A tyrosine on one of the strands is the landmark of this site on an SH3 domain-containing protein from Pseudomonas. It shares the surface with a methionine, a leucine, a tryptophan and a loop rich in acidic residues.

Target sequence: MTRIVCGLFALLGWPWPAFAEDCAALDARAKAANWHNPWIGEVAGQDRAHFHSAPSAACRIHGKFIIPGDRVSIYSEYDGWSQIMYLAGDEEDAGVWVRSERLRVISRPDEGPRL

Starting design, a 63-residue minibinder with three helices: DPPPAALREEIAARARLPPDARERLRRKLRRIYRRLERDARENGMSQSTRNMMDNTEYMLAVL

In silico complex, binder last:
């Protein structure tokens, strides 16, 4: 009946969640993995969509977000995250990540990677 | 060169900005370009970074 036994396994047998993945290293790996010609997306849902410095919840950028109806260009995908450029308003950014489920792709214009 | 298709709508919307707003946008684009360039120097060039830099540079040239 003792819950303490489960806690001991967490201390001894597990690599520990105290490791934070280096957001810069994750960003560098992720953006190379599945790039595409830019798509146009629109923020969906009912709440703020927060910018992240890498495709991980642990890499949230404090105070930086977009709201439903905002439009972005989308440049790559990684593990349920989309890398964007946002030029509207005063909160422009590029190379930041939002969860893909928060974006609705509204256009995939003609493309060709620039050589 | 024709504008990248993804930029056509953005360029059309920005072409009507007053001069002061257009200059503010150019300053933002220069900051973005320098940040992307630094990232590529420090962490290697990815194709997504190249695409973002190319589009930023195109907007700077036409705005």
């Amino acid at each position: 009946m003792t819950r303490i036994v489960c806690g001991l396994f967490a201390l001894l047998g597990w690599p520990w969640p105290a490791f934070a993945e280096d957001c810069a290293a994750l960003d560098a790996r992720a953006k190379a993995a599945n790039w595409h010609n830019p798509w146009i997306g629109e923020v969906a849902g009912q709440d703020r969509a927060h910018f992240h410095s890498a495709p991980s919840a642990a890499c949230r950028i404090h105070g930086k977000f977009i709201i439903p109806g905002d439009r972005v260009s989308i440049y790559s995908e990684y593990d349920g995250w989309s890398q964007i450029m946002y030029l509207a308003g005063d909160e422009e950014d590029a190379g930041v990540w939002v969860r893909s489920e928060r974006l609705r792709v509204i256009s995939r214009p003609d493309e060709g990677p620039r050589l | 060169d024709p504008p990248p298709a993804a930029l056509r709508e953005e360029i059309a919307a920005r072409a009507r900005l007053p001069p002061d707003a257009r200059e503010r946008l150019r300053r933002k684009l220069r900051r973005i370009y320098r940040r992307l360039e630094r990232d590529a120097r420090e962490n290697g060039m990815s194709q997504s970074t190249r695409n973002m830099m190319d589009n930023t540079e195109y907007m700077l040239a036409v705005l």

All structures and binding outcomes here were predicted by computation, and none was measured.

At the start, binder helix 3 lay against that tyrosine, target Y75, and reached target W35, M85 and L87. Binder helix 2 ran along the acidic loop at target E92 and D93, while helix 1 touched target L87 and P109. Each mutant was made from the running best, initially the starting design, and every edit refers to a binder position.

## Mutant 1: S48G

The S48G mutant lost predicted binding strength against the starting design. Binder S48, in helix 3, had packed against target Y75 and hydrogen-bonded to target Q83 and the backbone of target K31. Glycine only grazed target W35 and S76. The small hydroxyl side chain probably suited this spot by satisfying polar partners at close range, so the serine stayed.

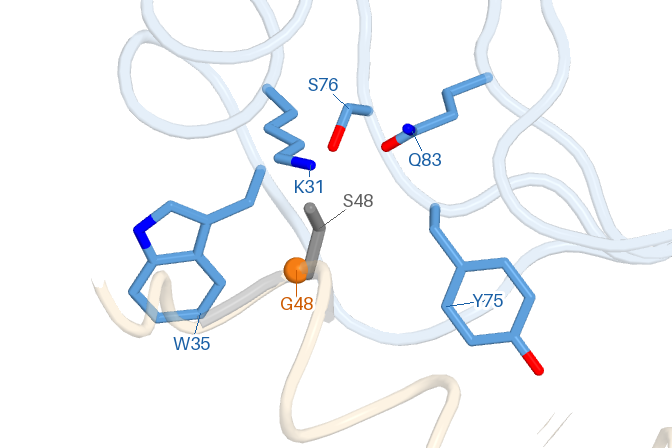
S48G among target K31, W35, Y75, S76 and Q83, with the old side chain in gray, the new one in orange and target residues in blue. These views use one predicted model apiece and draw its polar contacts as dashes; only those that persist from model to model count as bonds in the text.

## Mutant 2: E9A/N55D

E9A/N55D gave a better predicted binder. In helix 1, binder E9 had only brushed target R71, and alanine made no lasting contact. In helix 3, binder D55 kept the asparagine's hydrogen bond to target Y75 and also packed against it. Elsewhere, binder K28 gained a hydrogen bond to the backbone of target L87, and binder R35 traded its salt bridge with target D93 for a hydrogen bond to the backbone of target E92.

A carboxylate is a good acceptor for a tyrosine hydroxyl, which may have helped, but neither edit was tested alone. Both were carried forward.

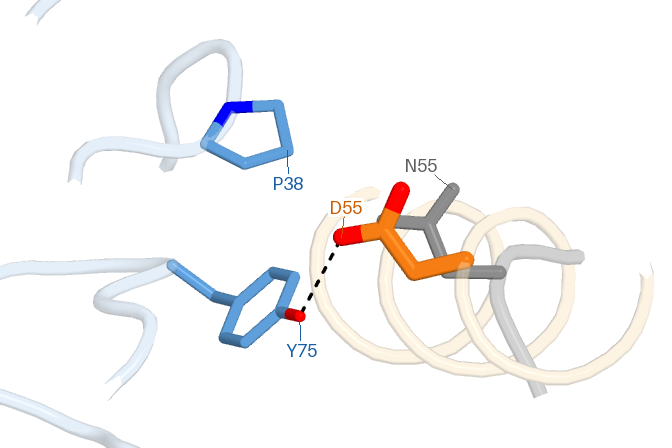
N55D beside target P38 and Y75.

## Mutant 3: D1A

D1A was predicted to preserve affinity. Binder D1, at the N-terminus, had hydrogen-bonded to target N37, whereas alanine had no steady partner. The bond from binder R35 to the backbone of target E92 also disappeared. A hydrogen bond at a chain end competes with water and may have been worth little. The running best stayed as it was.

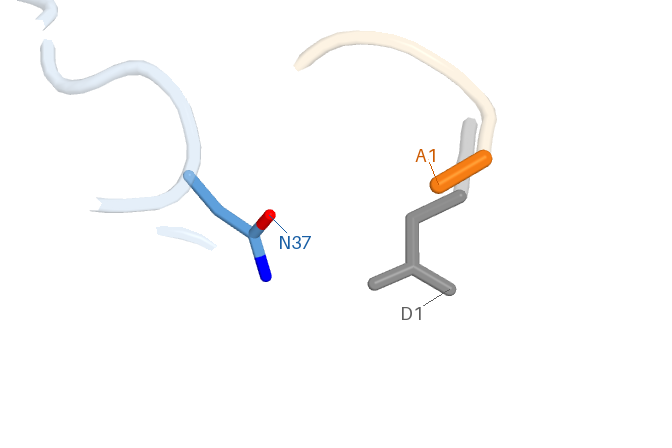
D1A beside target N37.

## Mutant 4: R35K

With R35K, modelled binding was on par with the running best. Binder R35, in helix 2, had hydrogen-bonded to the backbones of target E92 and A94. Lysine kept the latter bond and formed a salt bridge with target D93. Binder I32 and L36 gained packing on the same loop, while binder A6 left target I40 and binder K28 lost its bond to target L87. The gains and losses apparently balanced, and the edit was not kept.

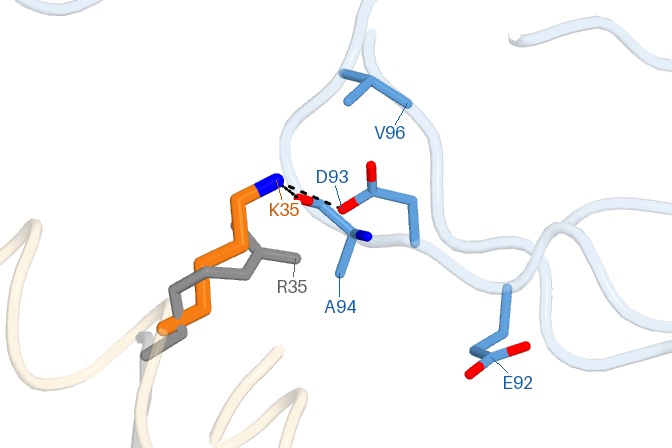
R35K with target E92, D93, A94 and V96.

## Mutant 5: M59Y

The M59Y mutant kept roughly the predicted strength of the running best. Both methionine and tyrosine at this helix 3 position rested against target L87, suggesting that the leucine could take either a flexible chain or a ring as its partner. The larger residue found nothing new, and binder A6, K28 and R35 each lost a contact. Methionine was retained.

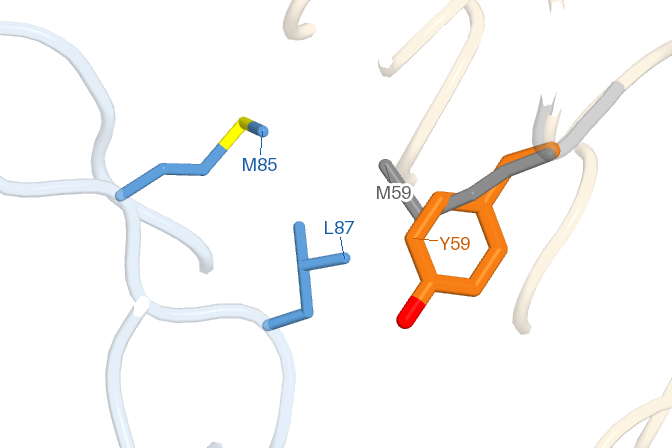
M59Y next to target M85 and L87.

## Mutant 6: M52H

M52H made a worse binder in the prediction. Binder M52, in helix 3, had nestled against target Y75, M85 and G95. Histidine kept those neighbours, added target Q83 and A94, and hydrogen-bonded to the backbones of target I84 and G95. Helix 2 gained salt bridges to the acidic loop, but binder K28, R35 and S48 each lost a hydrogen bond to the target backbone.

The extra contacts did not amount to a better fit. Plausibly, a rigid polar ring cost more to bury than methionine and disturbed the surrounding geometry. The edit was dropped.

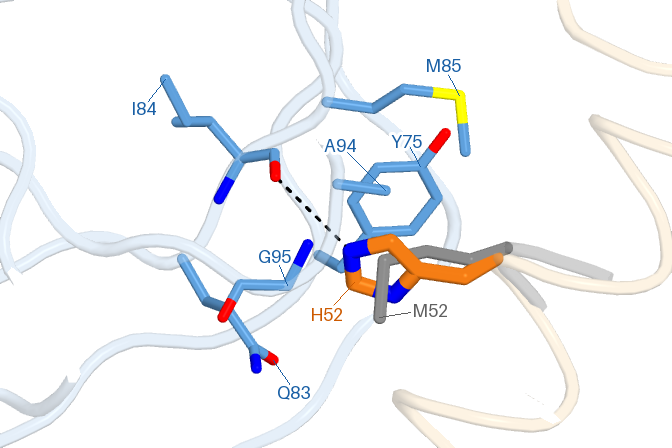
M52H among target Y75, Q83, I84, M85, A94 and G95.

## Mutant 7: M52E/D55I

M52E/D55I was predicted to lower affinity sharply. The mutant could not be placed reliably on the target, so only the old contacts offered clues. Glutamate put a charge where binder M52 had met target Y75 and M85, and isoleucine could not reproduce the hydrogen bond from binder D55 to target Y75. Either change could have done the damage, and neither was kept.

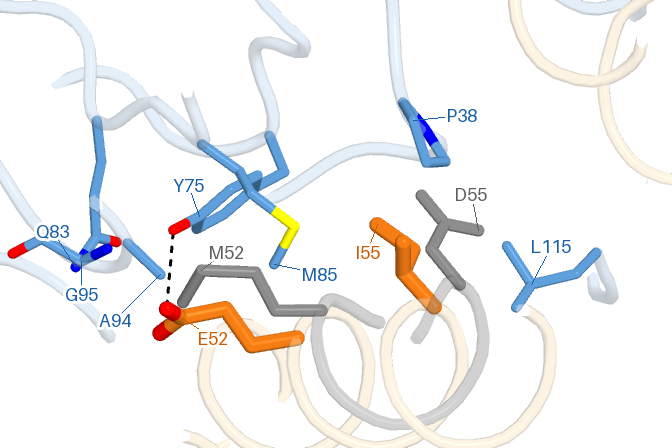
M52E/D55I with target residues including Y75, Q83, M85 and G95.

## Mutant 8: L29V/Q47Y

For L29V/Q47Y, computed binding was far weaker than that of the running best, and no dependable bound arrangement emerged. Binder L29, in helix 2, had lightly touched target L87, while binder Q47, in helix 3, had lain against target W35. Valine favors helices less than leucine does, and tyrosine might have crowded the tryptophan, but the two effects could not be separated. Both edits were discarded.

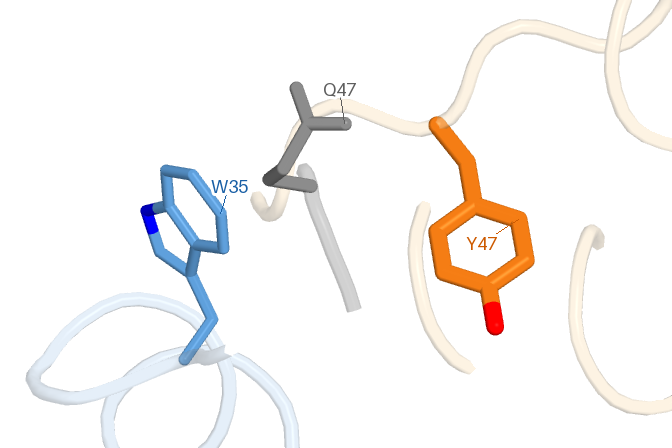
Q47Y beside target W35, with the mutant laid onto the earlier design's pose.

## Mutant 9: D55N/T56I

The modelled interaction held about the same strength with D55N/T56I. Back as asparagine, binder position 55 still hydrogen-bonded to target Y75 but no longer packed against it. Next door in helix 3, isoleucine pressed on target M85, which threonine had only skimmed. Contacts from the other helices also shuffled. The added nonpolar packing may have offset the loss of the aspartate, or both edits may have mattered little. The running best was unchanged.

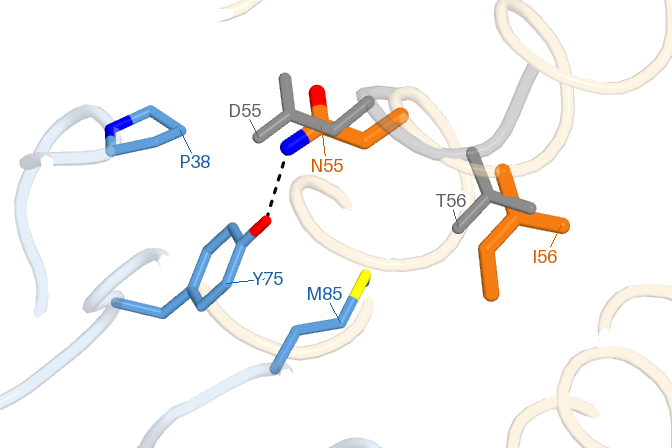
D55N/T56I with target P38, Y75 and M85.

## Mutant 10: S48G/D55N

S48G/D55N came out as a worse predicted binder. Glycine again gave up the serine's hydrogen bonds to target K31 and Q83, leaving only glancing contacts. Binder N55 kept the bond to target Y75 without the packing. Since S48G had already hurt on its own, it probably explained at least part of this loss. The pair was left behind.

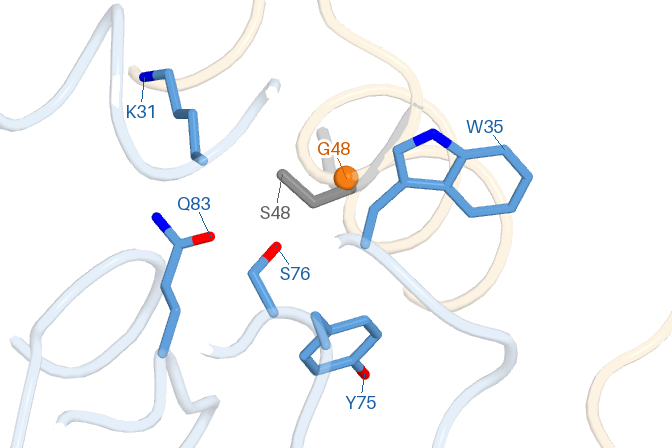
S48G with target K31, W35, Y75, S76 and Q83.

## Mutant 11: K28E/R35G

The prediction marked K28E/R35G as strongly affinity-lowering, with no trustworthy placement on the target. Binder K28 had hydrogen-bonded to the backbones of target L87 and G89 and leaned on target E91, while binder R35 had bonded to the backbones of target E92 and A94.

The edits removed both of these helix 2 donors and set a negative charge opposite an acidic loop. Repulsion was a likely contributor, and glycine may also have loosened the helix. Neither edit went forward.

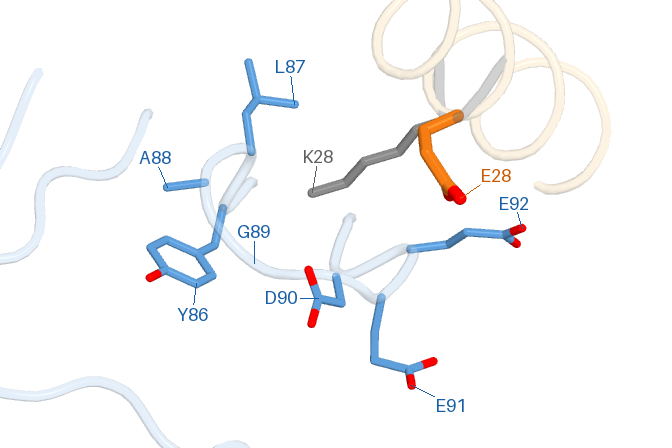
K28E near target Y86 through E92, with the mutant laid onto the earlier design's pose.

## Mutant 12: K28F/L29S

Binding by K28F/L29S was predicted to be much weaker than that of the running best. The binder shifted, and its F28 settled against target Y75 and M85, away from the loop that lysine had held. Binder S29 lost the leucine's faint touch on target L87, and binder S48 no longer packed against target Y75.

Phenylalanine cannot donate the lysine's hydrogen bonds, and serine may have weakened the binder's own core. Either could have encouraged the shift, and both were rejected.

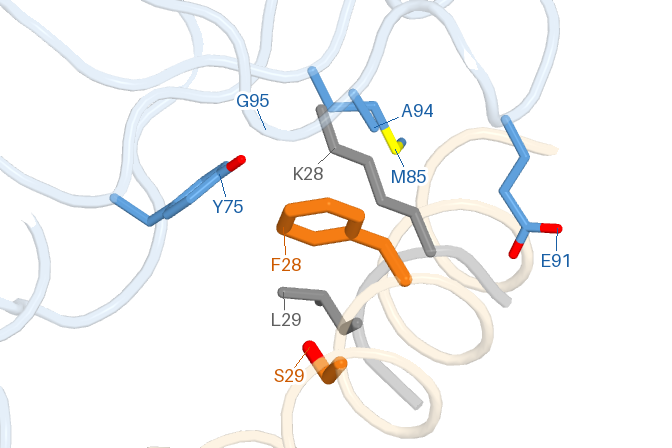
K28F/L29S with target Y75, M85, E91, A94 and G95, with the old binder laid onto the new pose.

## Mutant 13: R31N/Q47L

The R31N/Q47L mutant lost a great deal of predicted strength, and its position on the target was uncertain. Binder R31, in helix 2, had lain along target E92 and formed a salt bridge with it, which a short, neutral asparagine could not do. Leucine replaced the polar amide of binder Q47 beside target W35. Both mutants that changed Q47 fared badly, but each carried another edit, so its importance remained unproven. The running best stood.

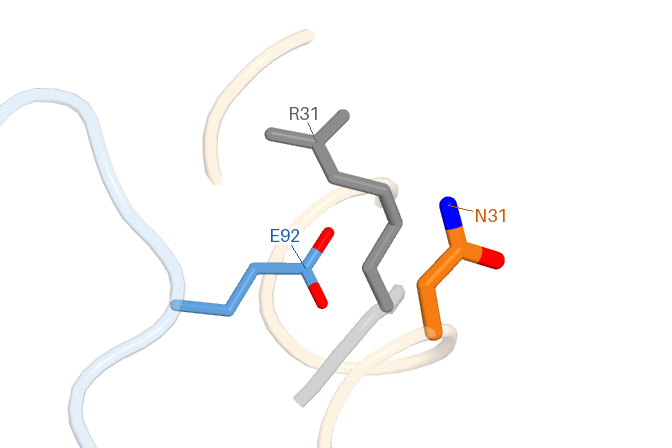
R31N beside target E92, with the mutant laid onto the earlier design's pose.

## Mutant 14: L7A/R35Y

L7A/R35Y brought no real change in predicted binding. In helix 1, alanine gave up the leucine's packing against target I40. Binder Y35 lay against target E91 and E92 and kept a hydrogen bond to the latter's backbone. Binder K28 gained a bond to the backbone of target A88, and binder L36 reached target A94. This suggested that binder position 35 could do without a positive charge. The edits were not adopted.

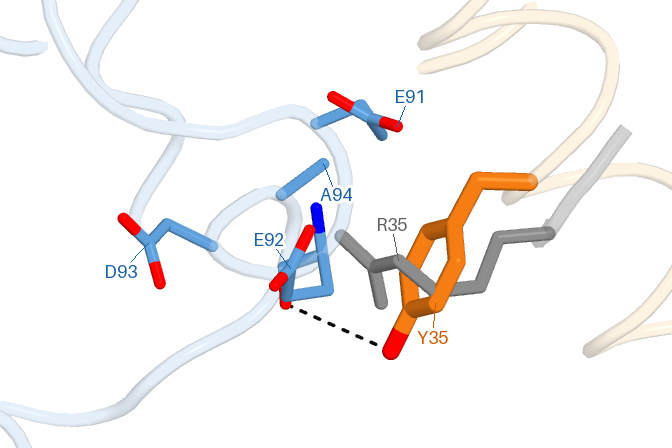
R35Y with target E91, E92, D93 and A94.

## Mutant 15: D20A

D20A was computed to leave affinity about where it was. Neither aspartate nor alanine at this helix 2 position made a lasting contact with the target, so the charge was probably too remote to matter much. The aspartate stayed.

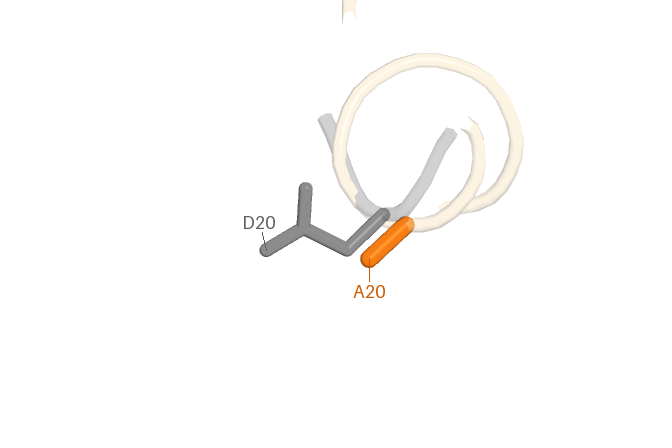
D20A, with no target residue close enough to be drawn.

## Mutant 16: R14M

With R14M, predicted binding was stronger than that of the running best. Binder R14, in helix 1, had by now only grazed target A88, and methionine touched target L87 just as lightly. Binder L7 gained packing against target P38 as binder A6 left target I40, and binder R35 swapped its backbone bond at target E92 for a salt bridge with target D93.

A nonpolar side chain may have suited the leucine's surroundings better, although such faint contacts did not fully explain the gain. R14M joined the running best.

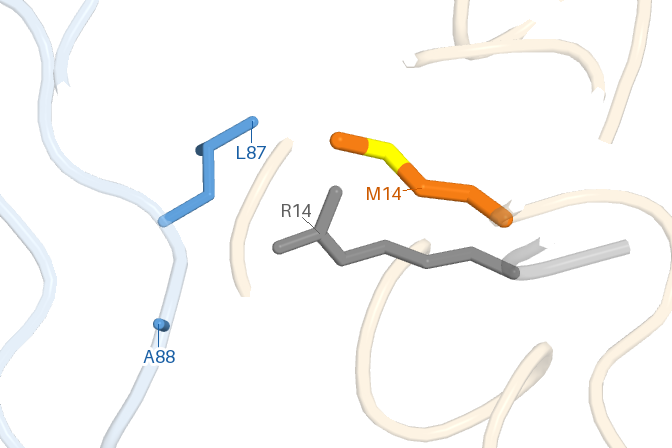
R14M beside target L87 and A88.

## Mutant 17: E23R/R35M

The predicted interaction gained strength with E23R/R35M, both in helix 2. Binder position 23 had no steady target contact before or after. Binder M35 exchanged the arginine's salt bridge with target D93 for packing against target E92 and A94. Binder K28 moved its packing from target E92 to L87 and E91, and binder R31 settled against target E92.

Methionine may have fitted the loop's nonpolar atoms well, while E23R may have improved long-range attraction to its acidic residues. Neither edit was isolated, and both were kept.

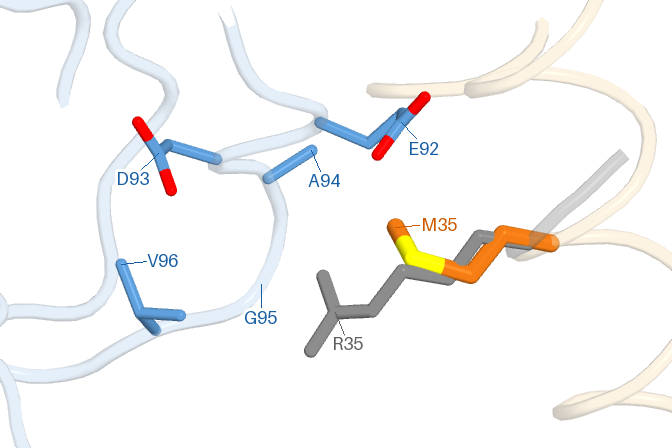
R35M with target E92, D93, A94, G95 and V96.

## The final design

The overall best was the last mutant, carrying E9A/R14M/E23R/R35M/N55D relative to the start. It was predicted to bind far better than the starting design, with a confidently modelled interface.

Final sequence: DPPPAALRAEIAAMARLPPDARRRLRRKLRRIYRMLERDARENGMSQSTRNMMDDTEYMLAVL

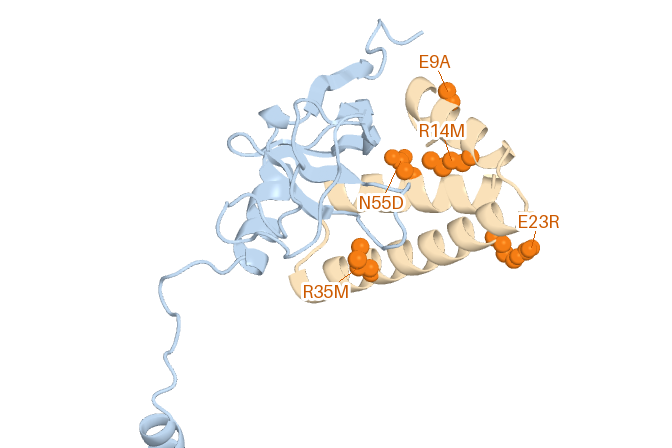
The whole final complex, with the target in pale blue, the binder in pale orange and side chains that differ from the start as orange spheres.

## What the target wanted from a binder

Around target Y75, the predictions favored a flexible nonpolar residue flanked by small polar ones. Binder M52 covered target Y75, M85 and G95, binder S48 bonded to target K31 and Q83, and binder D55 bonded to the tyrosine itself. Glycine at 48 and histidine at 52 each hurt alone, and a charge at 52 combined with isoleucine at 55 was far worse.

Along the acidic loop, they favored positive side chains at binder 28 and 31, with K28 holding the target backbone and R31 pairing with target E92. Binder position 35 accepted several large side chains, charged or not, and was methionine in the best design. Beside target L87, methionine was preferred to arginine at binder 14, while methionine and tyrosine served about equally at binder 59.

The predictions argued against an acidic or aromatic residue at binder 28, asparagine at 31, glycine at 35, and replacing binder L29 or Q47. Those warnings all came from paired edits, so they applied most firmly to the combinations tried.